User: A phenylalanine sits at the start of a helix in my target, sporulation initiation phosphotransferase F from Bacilli. How does this nanobody meet it?

Target: MKGKVLIVDDQFGIRILLNEVLQKEGYDTYQAANGVHALEIVTKYSPDLVLLDMKIPGMDGIEILKRMKVIDPDIRVIIMTAYGELDMIQEAKELGALTHFAKPFDIDDIRAAVKKYIPISTN

Starting nanobody, numbered sequentially along the chain: QVQLQESGGGLVQAGGSLRLSCAASGNIGSILFTGWYRQAPGKEREFVAGILSGGSTYYADSVKGRFTISRDNAKNTVYLQMNSLKPEDTAVYYCAVLLRENRGKLIVEEYWGQGTQVTVSS

Backbone model:
Amino acid sequence: MKGKVLIVDDQFGIRILLNEVLQKEGYDTYQAANGVHALEIVTKYSPDLVLLDMKIPGMDGIEILKRMKVIDPDIRVIIMTAYGELDMIQEAKELGALTHFAKPFDIDDIRAAVKKYIPISTN
Amino acid sequence: QVQLQESGGGLVQAGGSLRLSCAASGNIGSILFTGWYRQAPGKEREFVAGILSGGSTYYADSVKGRFTISRDNAKNTVYLQMNSLKPEDTAVYYCAVLLRENRGKLIVEEYWGQGTQVTVSS
Repeated sequence: MKGKVLIVDDQFGIRILLNEVLQKEGYDTYQAANGVHALEIVTKYSPDLVLLDMKIPGMDGIEILKRMKVIDPDIRVIIMTAYGELDMIQEAKELGALTHFAKPFDIDDIRAAVKKYIPISTN
Repeated sequence: QVQLQESGGGLVQAGGSLRLSCAASGNIGSILFTGWYRQAPGKEREFVAGILSGGSTYYADSVKGRFTISRDNAKNTVYLQMNSLKPEDTAVYYCAVLLRENRGKLIVEEYWGQGTQVTVSS
């Protein structure tokens, strides 16, 4: 397996779409609909990379990112935001987010970013 | 742009049935997924049921066996048949679609409906 990817998005269809795309690339994938479940998965399964939707209703995406880094300082996070969220993007990058994507998104760009940022395993 | 028109909500007695409709219009392109979500007062919005373009269906455990999602491609409409309704099913129900742009890119865009109230009295 190429690595473990956690997909955090309250939109079920987005989670299923990204899950199928990334599984076809050979990754192990996990899904969470909210921040609480995402943090439980980080704790239990130690994913190598997280795709984190910052616009999940009822959740502070910056707080989730902070808590993920406390649980696993080496965790790699790519955030997904609405277009024009410059202050949020800057704050997330200061907290260690690797890059960001606006929604709507290009599937090929997500596939390429996961390949670029997921750690190389010595298997 | 895509417009979603939800209909079929209302007040119903426990044990009753309702059928929700989500009609998509405008530049609807390639619909990848249509889903129903619900939000009860004071609760987070949760997934209810969904259907992929290929026909595969998904259900939340709380509605499995009682609700059925279906699609009429000729009308670009997705239905949620809700049977054996319980007071716990009371919520605003939202339709959402994922589209793929057909302009040589694999852009995925989501659209949400305005919501329709479903109230189940005991």

Reply: That is target F12, surrounded by binder F33, Y37, F47 and Y58. The binder's CDR3 loop lies against target I14 and L17 on the same helix and runs alongside target P104 to I107. All structures and binding effects here are computed, and none has been tested by experiment.

User: What does the binder mutation L98R do?

Reply: The mutant is predicted to bind far worse. Binder L98 in CDR3 rests against target Q11, G13 and I14, and with arginine the model finds no reliable arrangement of the complex. A long, charged side chain probably suits this close, largely nonpolar spot poorly.

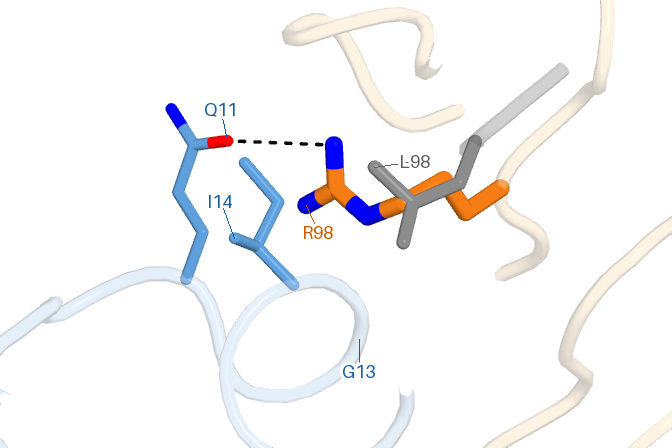
L98R beside target Q11, G13 and I14, with the old side chain gray, the new one orange and target residues blue. Each close-up shows one of several predicted models, with close polar atoms joined by dashes; a bond that most other predictions lack is treated as absent in the text.

User: What about V108F, further along CDR3?

Reply: It is predicted to bind worse. Binder V108 touches target L17, F105 and I107, and forms a backbone hydrogen bond with that F105. The mutant's placement is uncertain, but a ring may be too bulky where the two backbones meet.

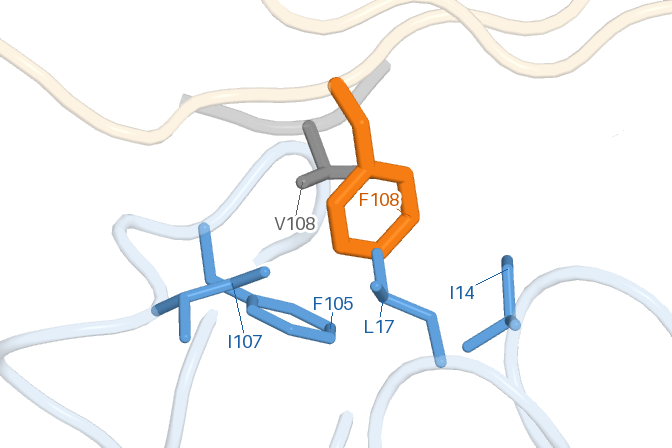
V108F with target I14, L17, F105 and I107.

User: And T34S in CDR1?

Reply: Predicted binding is about the same. Neither threonine nor serine makes lasting contact with the target, so the lost methyl group seems to matter little. The starting design remains the baseline.

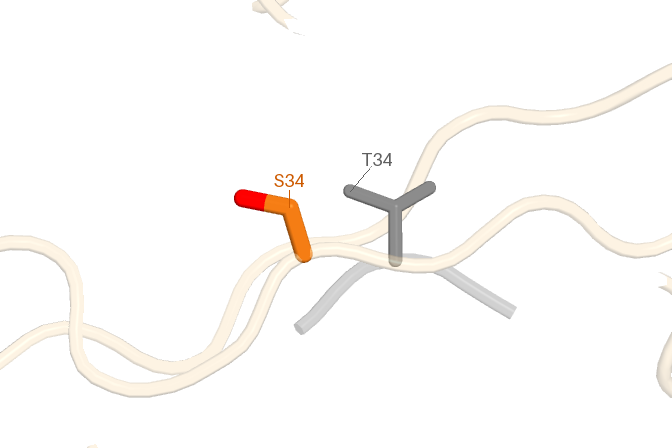
T34S, with no target residue near enough to draw.

User: Suppose L32Y and L52T go in together.

Reply: This mutant is predicted to bind better and becomes the baseline. In CDR1, L32 only grazes target L17, whereas tyrosine lies against it. In CDR2, threonine gives up the contact L52 has with target I16, which binder F33 now reaches. Framework E44 also meets target N34, while binder E110 comes near the like charge of target D9. Fuller coverage of the helix is a plausible reason, though neither mutation is tested alone.

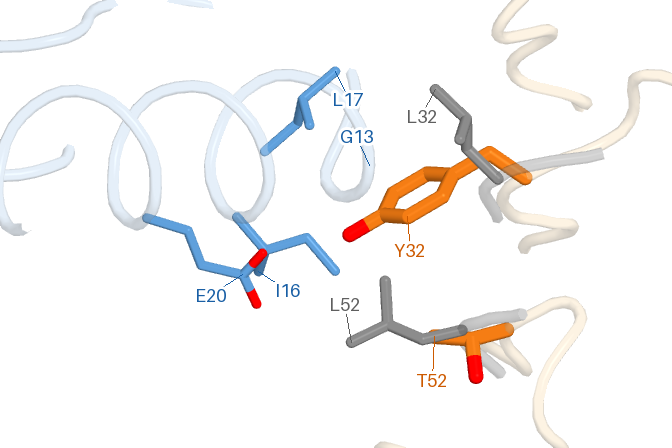
L32Y and L52T with target G13, I16, L17 and E20.

User: On that baseline, how does A96Y fare?

Reply: Its predicted binding is essentially unchanged, so the baseline stays. A96, at the base of CDR3, brushes target Q11, and tyrosine only skims Q11 and I14. Gains elsewhere, such as a hydrogen bond from binder Y32 to target E20, may offset losses, including binder R45's salt bridge to target D10.

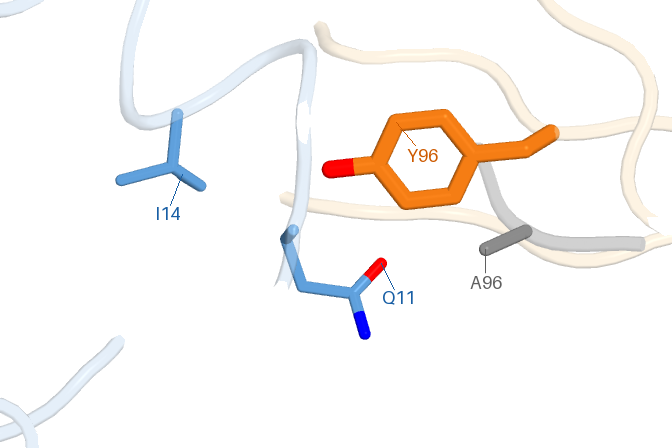
A96Y near target Q11 and I14.

User: What happens with Y32K and F33R?

Reply: The pair is predicted to bind far worse. Binder Y32 covers target L17, and F33 covers target F12, G13 and I16. With both rings replaced, no dependable complex emerges. Flexible, charged side chains probably make a poor cover for this hydrophobic face.

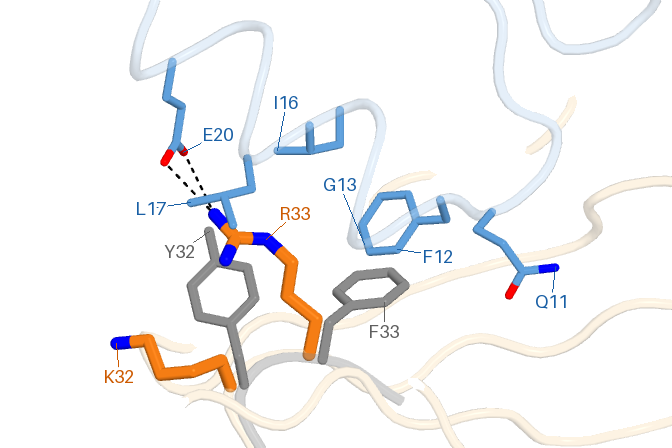
Y32K and F33R with target F12, G13, I16, L17 and E20.

User: How about I107G with E110L in the binder's CDR3?

Reply: This mutant is predicted to bind far worse. Binder I107 leans on target P104 and D106, while E110 forms a salt bridge with target K103, despite lying near the acidic D9 and D53. The mutant cannot be placed with confidence. Glycine removes a side chain and may loosen the loop, and leucine removes the charge pairing, so either could be responsible.

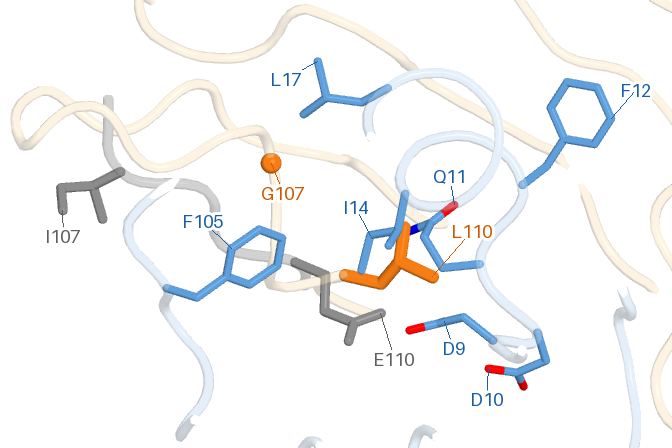
I107G and E110L laid onto the baseline's pose, with target D9, Q11, I14, L17 and F105.

User: And Y32F with E110W?

Reply: That combination is predicted to bind far worse, and its position on the target is unresolved. Phenylalanine keeps the kind of ring that meets target L17, dropping only the hydroxyl. Tryptophan is bulky and cannot form a salt bridge with target K103. It looks the harsher change, but the effects are not separated.

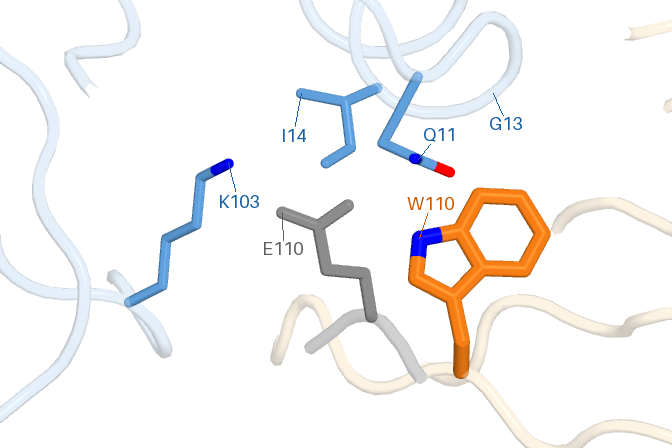
E110W with target Q11, G13, I14 and K103.

User: What does A96N do?

Reply: It is predicted to bind about as well as the baseline, which is kept. Like alanine, asparagine hardly reaches target Q11. Binder Y32 gains a hydrogen bond to target E20, while binder Y37 loses touch with target F12. Position 96 seems tolerant, since tyrosine also makes little difference.

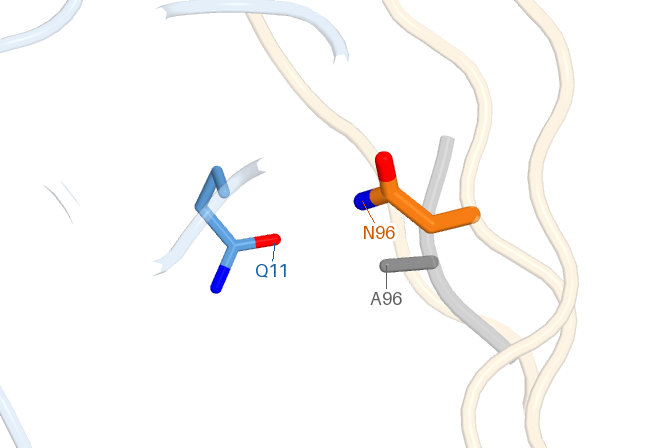
A96N beside target Q11.

User: What about E109L in CDR3?

Reply: The mutant is predicted to bind worse. Both glutamate and leucine rest against target P104. Elsewhere, binder E44 shifts from target N34 to P57, and binder E110 moves away from target D9 and D53. These contacts do not explain the decline.

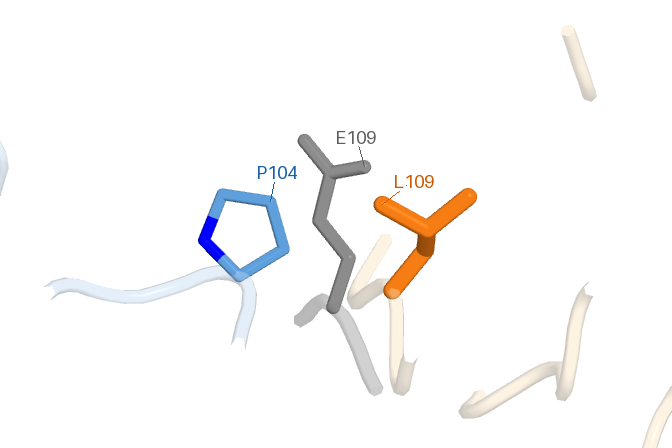
E109L beside target P104.

User: And A96L together with V108I?

Reply: Together they are predicted to bind worse. Leucine makes fuller contact with target Q11 than alanine does. Isoleucine keeps valine's contacts with target L17 and I107 but loses target F105, including the backbone hydrogen bond. Binder F33 also slips off target I16. The extra bulk at 108 may push the backbones apart, although A96L could contribute.

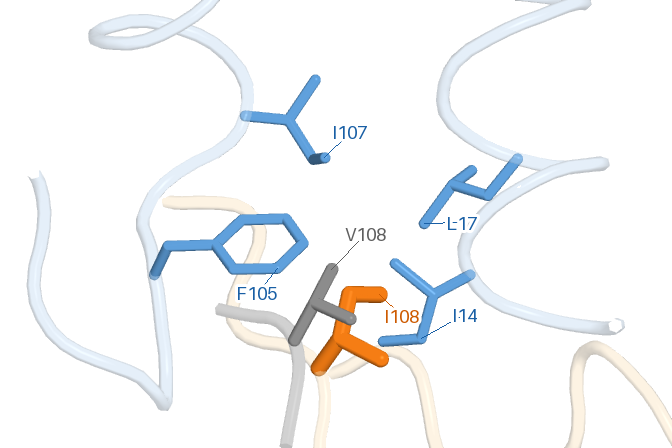
V108I with target I14, L17, F105 and I107.

User: How do F33L and Y58D fare?

Reply: This mutant is predicted to bind far worse. Binder F33 and CDR2's Y58 both press against target F12 and I16, and without them the model settles on no trustworthy pose. Leucine offers less surface than a ring, and aspartate brings charge to a nonpolar patch, so the pair probably dismantles the cradle around F12.

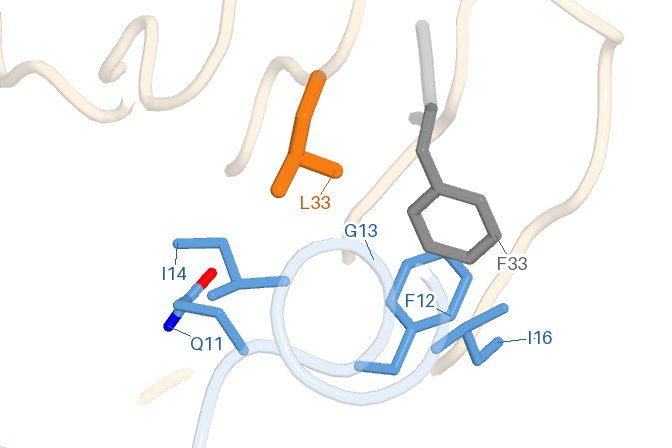
F33L with target Q11, F12, G13, I14 and I16.

User: What about K105R and L106P in the binder's CDR3?

Reply: The mutant is predicted to bind better, and both mutations enter the baseline. Arginine keeps lysine's salt bridge to target D106, though with less side-chain packing. Proline preserves leucine's contact and backbone hydrogen bond with target I107, and adds contacts with target D106 and D108. Its ring may hold the loop in a fitting shape, but this comparison cannot divide the credit. Binder Y32 also gains a hydrogen bond to target E20.

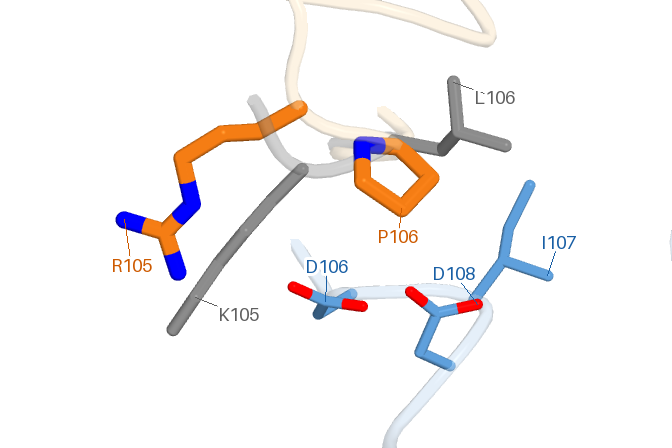
K105R and L106P with target D106, I107 and D108.

User: From there, what do Y58S and P106Y do?

Reply: They are predicted to bind worse. Serine still touches target F12 but no longer reaches I16. Tyrosine at 106 keeps proline's contact and backbone bond with target I107, yet loses D106 and D108. Thinner coverage at either place could account for the result.

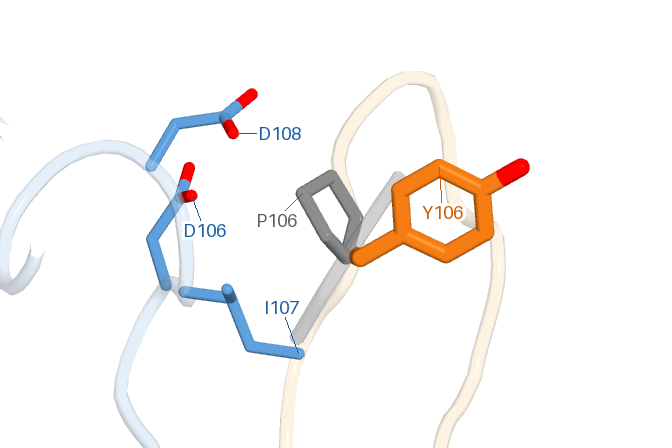
P106Y with target D106, I107 and D108.

User: And L98I?

Reply: It is predicted to bind better, making it the new baseline. Leucine here touches target G13, I14 and L17, while isoleucine touches only G13 and I14, so added contact is not the explanation. Branching nearer the backbone might fit the space better or steady the binder's strand.

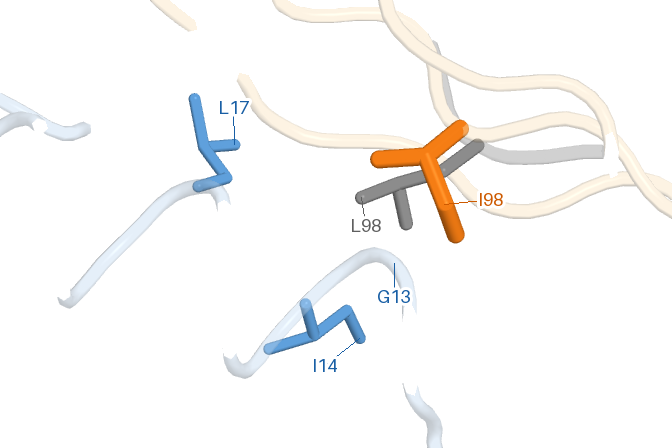
L98I with target G13, I14 and L17.

User: What happens with R100Q and V108Y?

Reply: This mutant is predicted to bind far worse. In the baseline, CDR3's R100 forms a salt bridge with target E20, whereas glutamine holds no stable contact. Tyrosine at 108 retains target L17, I107 and the backbone bond to F105, but no longer nestles against F105. Binder I107 loses that residue too. Lost charge pairing and crowding may both contribute, even though binder E110 gains a salt bridge to target K103.

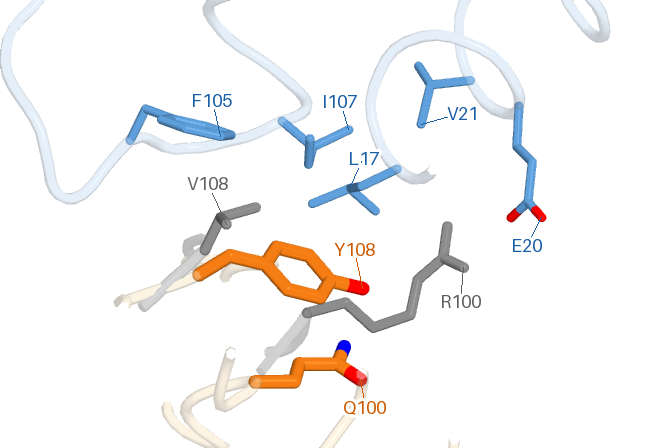
R100Q and V108Y with target L17, E20, V21, F105 and I107.

User: How about R100H with P106K?

Reply: The pair is predicted to bind worse. Histidine, shorter and mostly uncharged, touches target L17 instead of pairing with E20. Lysine keeps proline's contacts with target I107 and D108, along with the backbone bond, but loses D106. Either loss might matter.

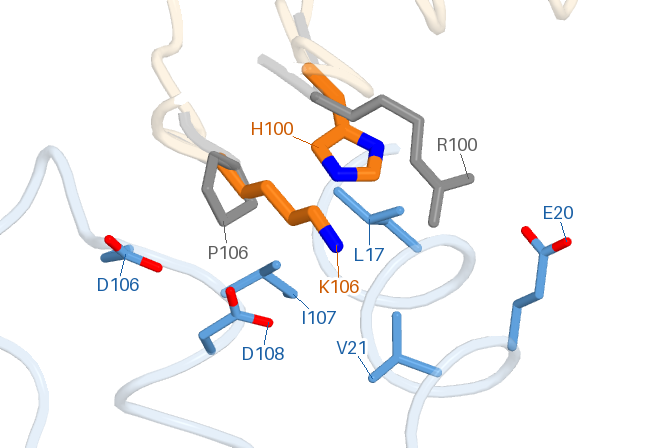
R100H and P106K with target L17, E20, V21, D106, I107 and D108.

User: And P106L alone?

Reply: Restoring leucine gives a mutant that is predicted to bind worse. It keeps the contact and backbone bond with target I107 but gives up D106 and D108, and binder I107 loses target F105. Because R105 stays in place, this comparison shows that proline itself helps in the model, perhaps by shaping the loop.

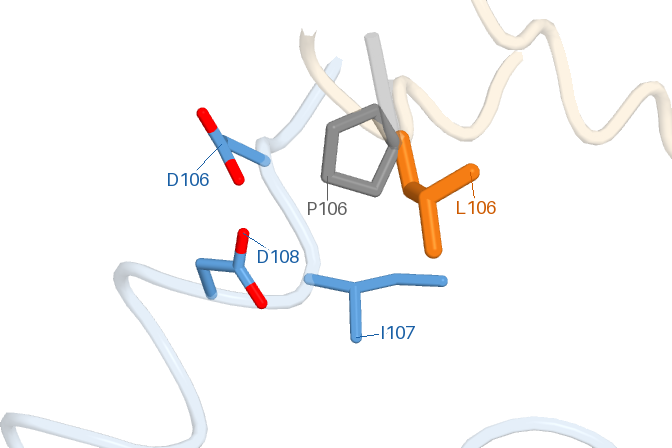
P106L with target D106, I107 and D108.

User: Which design comes out best overall?

Reply: The one carrying L32Y, L52T, L98I, K105R and L106P. It is predicted to bind far better than the starting nanobody, and its interface is modelled with confidence.

Its sequence is: QVQLQESGGGLVQAGGSLRLSCAASGNIGSIYFTGWYRQAPGKEREFVAGITSGGSTYYADSVKGRFTISRDNAKNTVYLQMNSLKPEDTAVYYCAVILRENRGRPIVEEYWGQGTQVTVSS

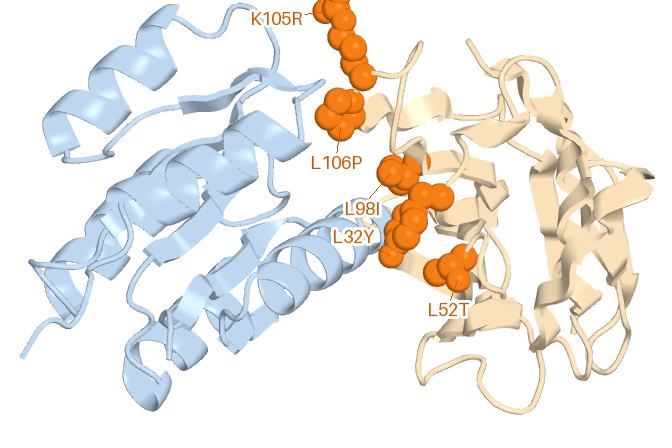
The whole final complex, with the target pale blue, the binder pale orange and side chains that differ from the start as orange spheres.

User: So what does this target want from a binder?

Reply: The predictions favor aromatic cover for the target helix. Binder F33, F47 and Y58 surround target F12, and Y32 spans target I16, L17 and E20, hydrogen bonding to E20. Binder 98 suits a nonpolar side chain against target G13 and I14, with isoleucine preferred to leucine. Binder R100 adds a salt bridge to target E20.

Along the target's P104 to D108 loop and helix junction, they favor a close fit from binder P106, I107 and V108, with backbone hydrogen bonds to target I107 and F105. Every larger residue tried at binder 108 appears in a mutant predicted to bind worse.

They argue against arginine at binder 98, stripping the rings from around target F12, and leucine at binder 106 or 109. Binder R100, I107 and E110 seem worth keeping, though each is changed only in paired mutations. Binder 34 and 96 appear to tolerate the single substitutions tried, with no predicted gain.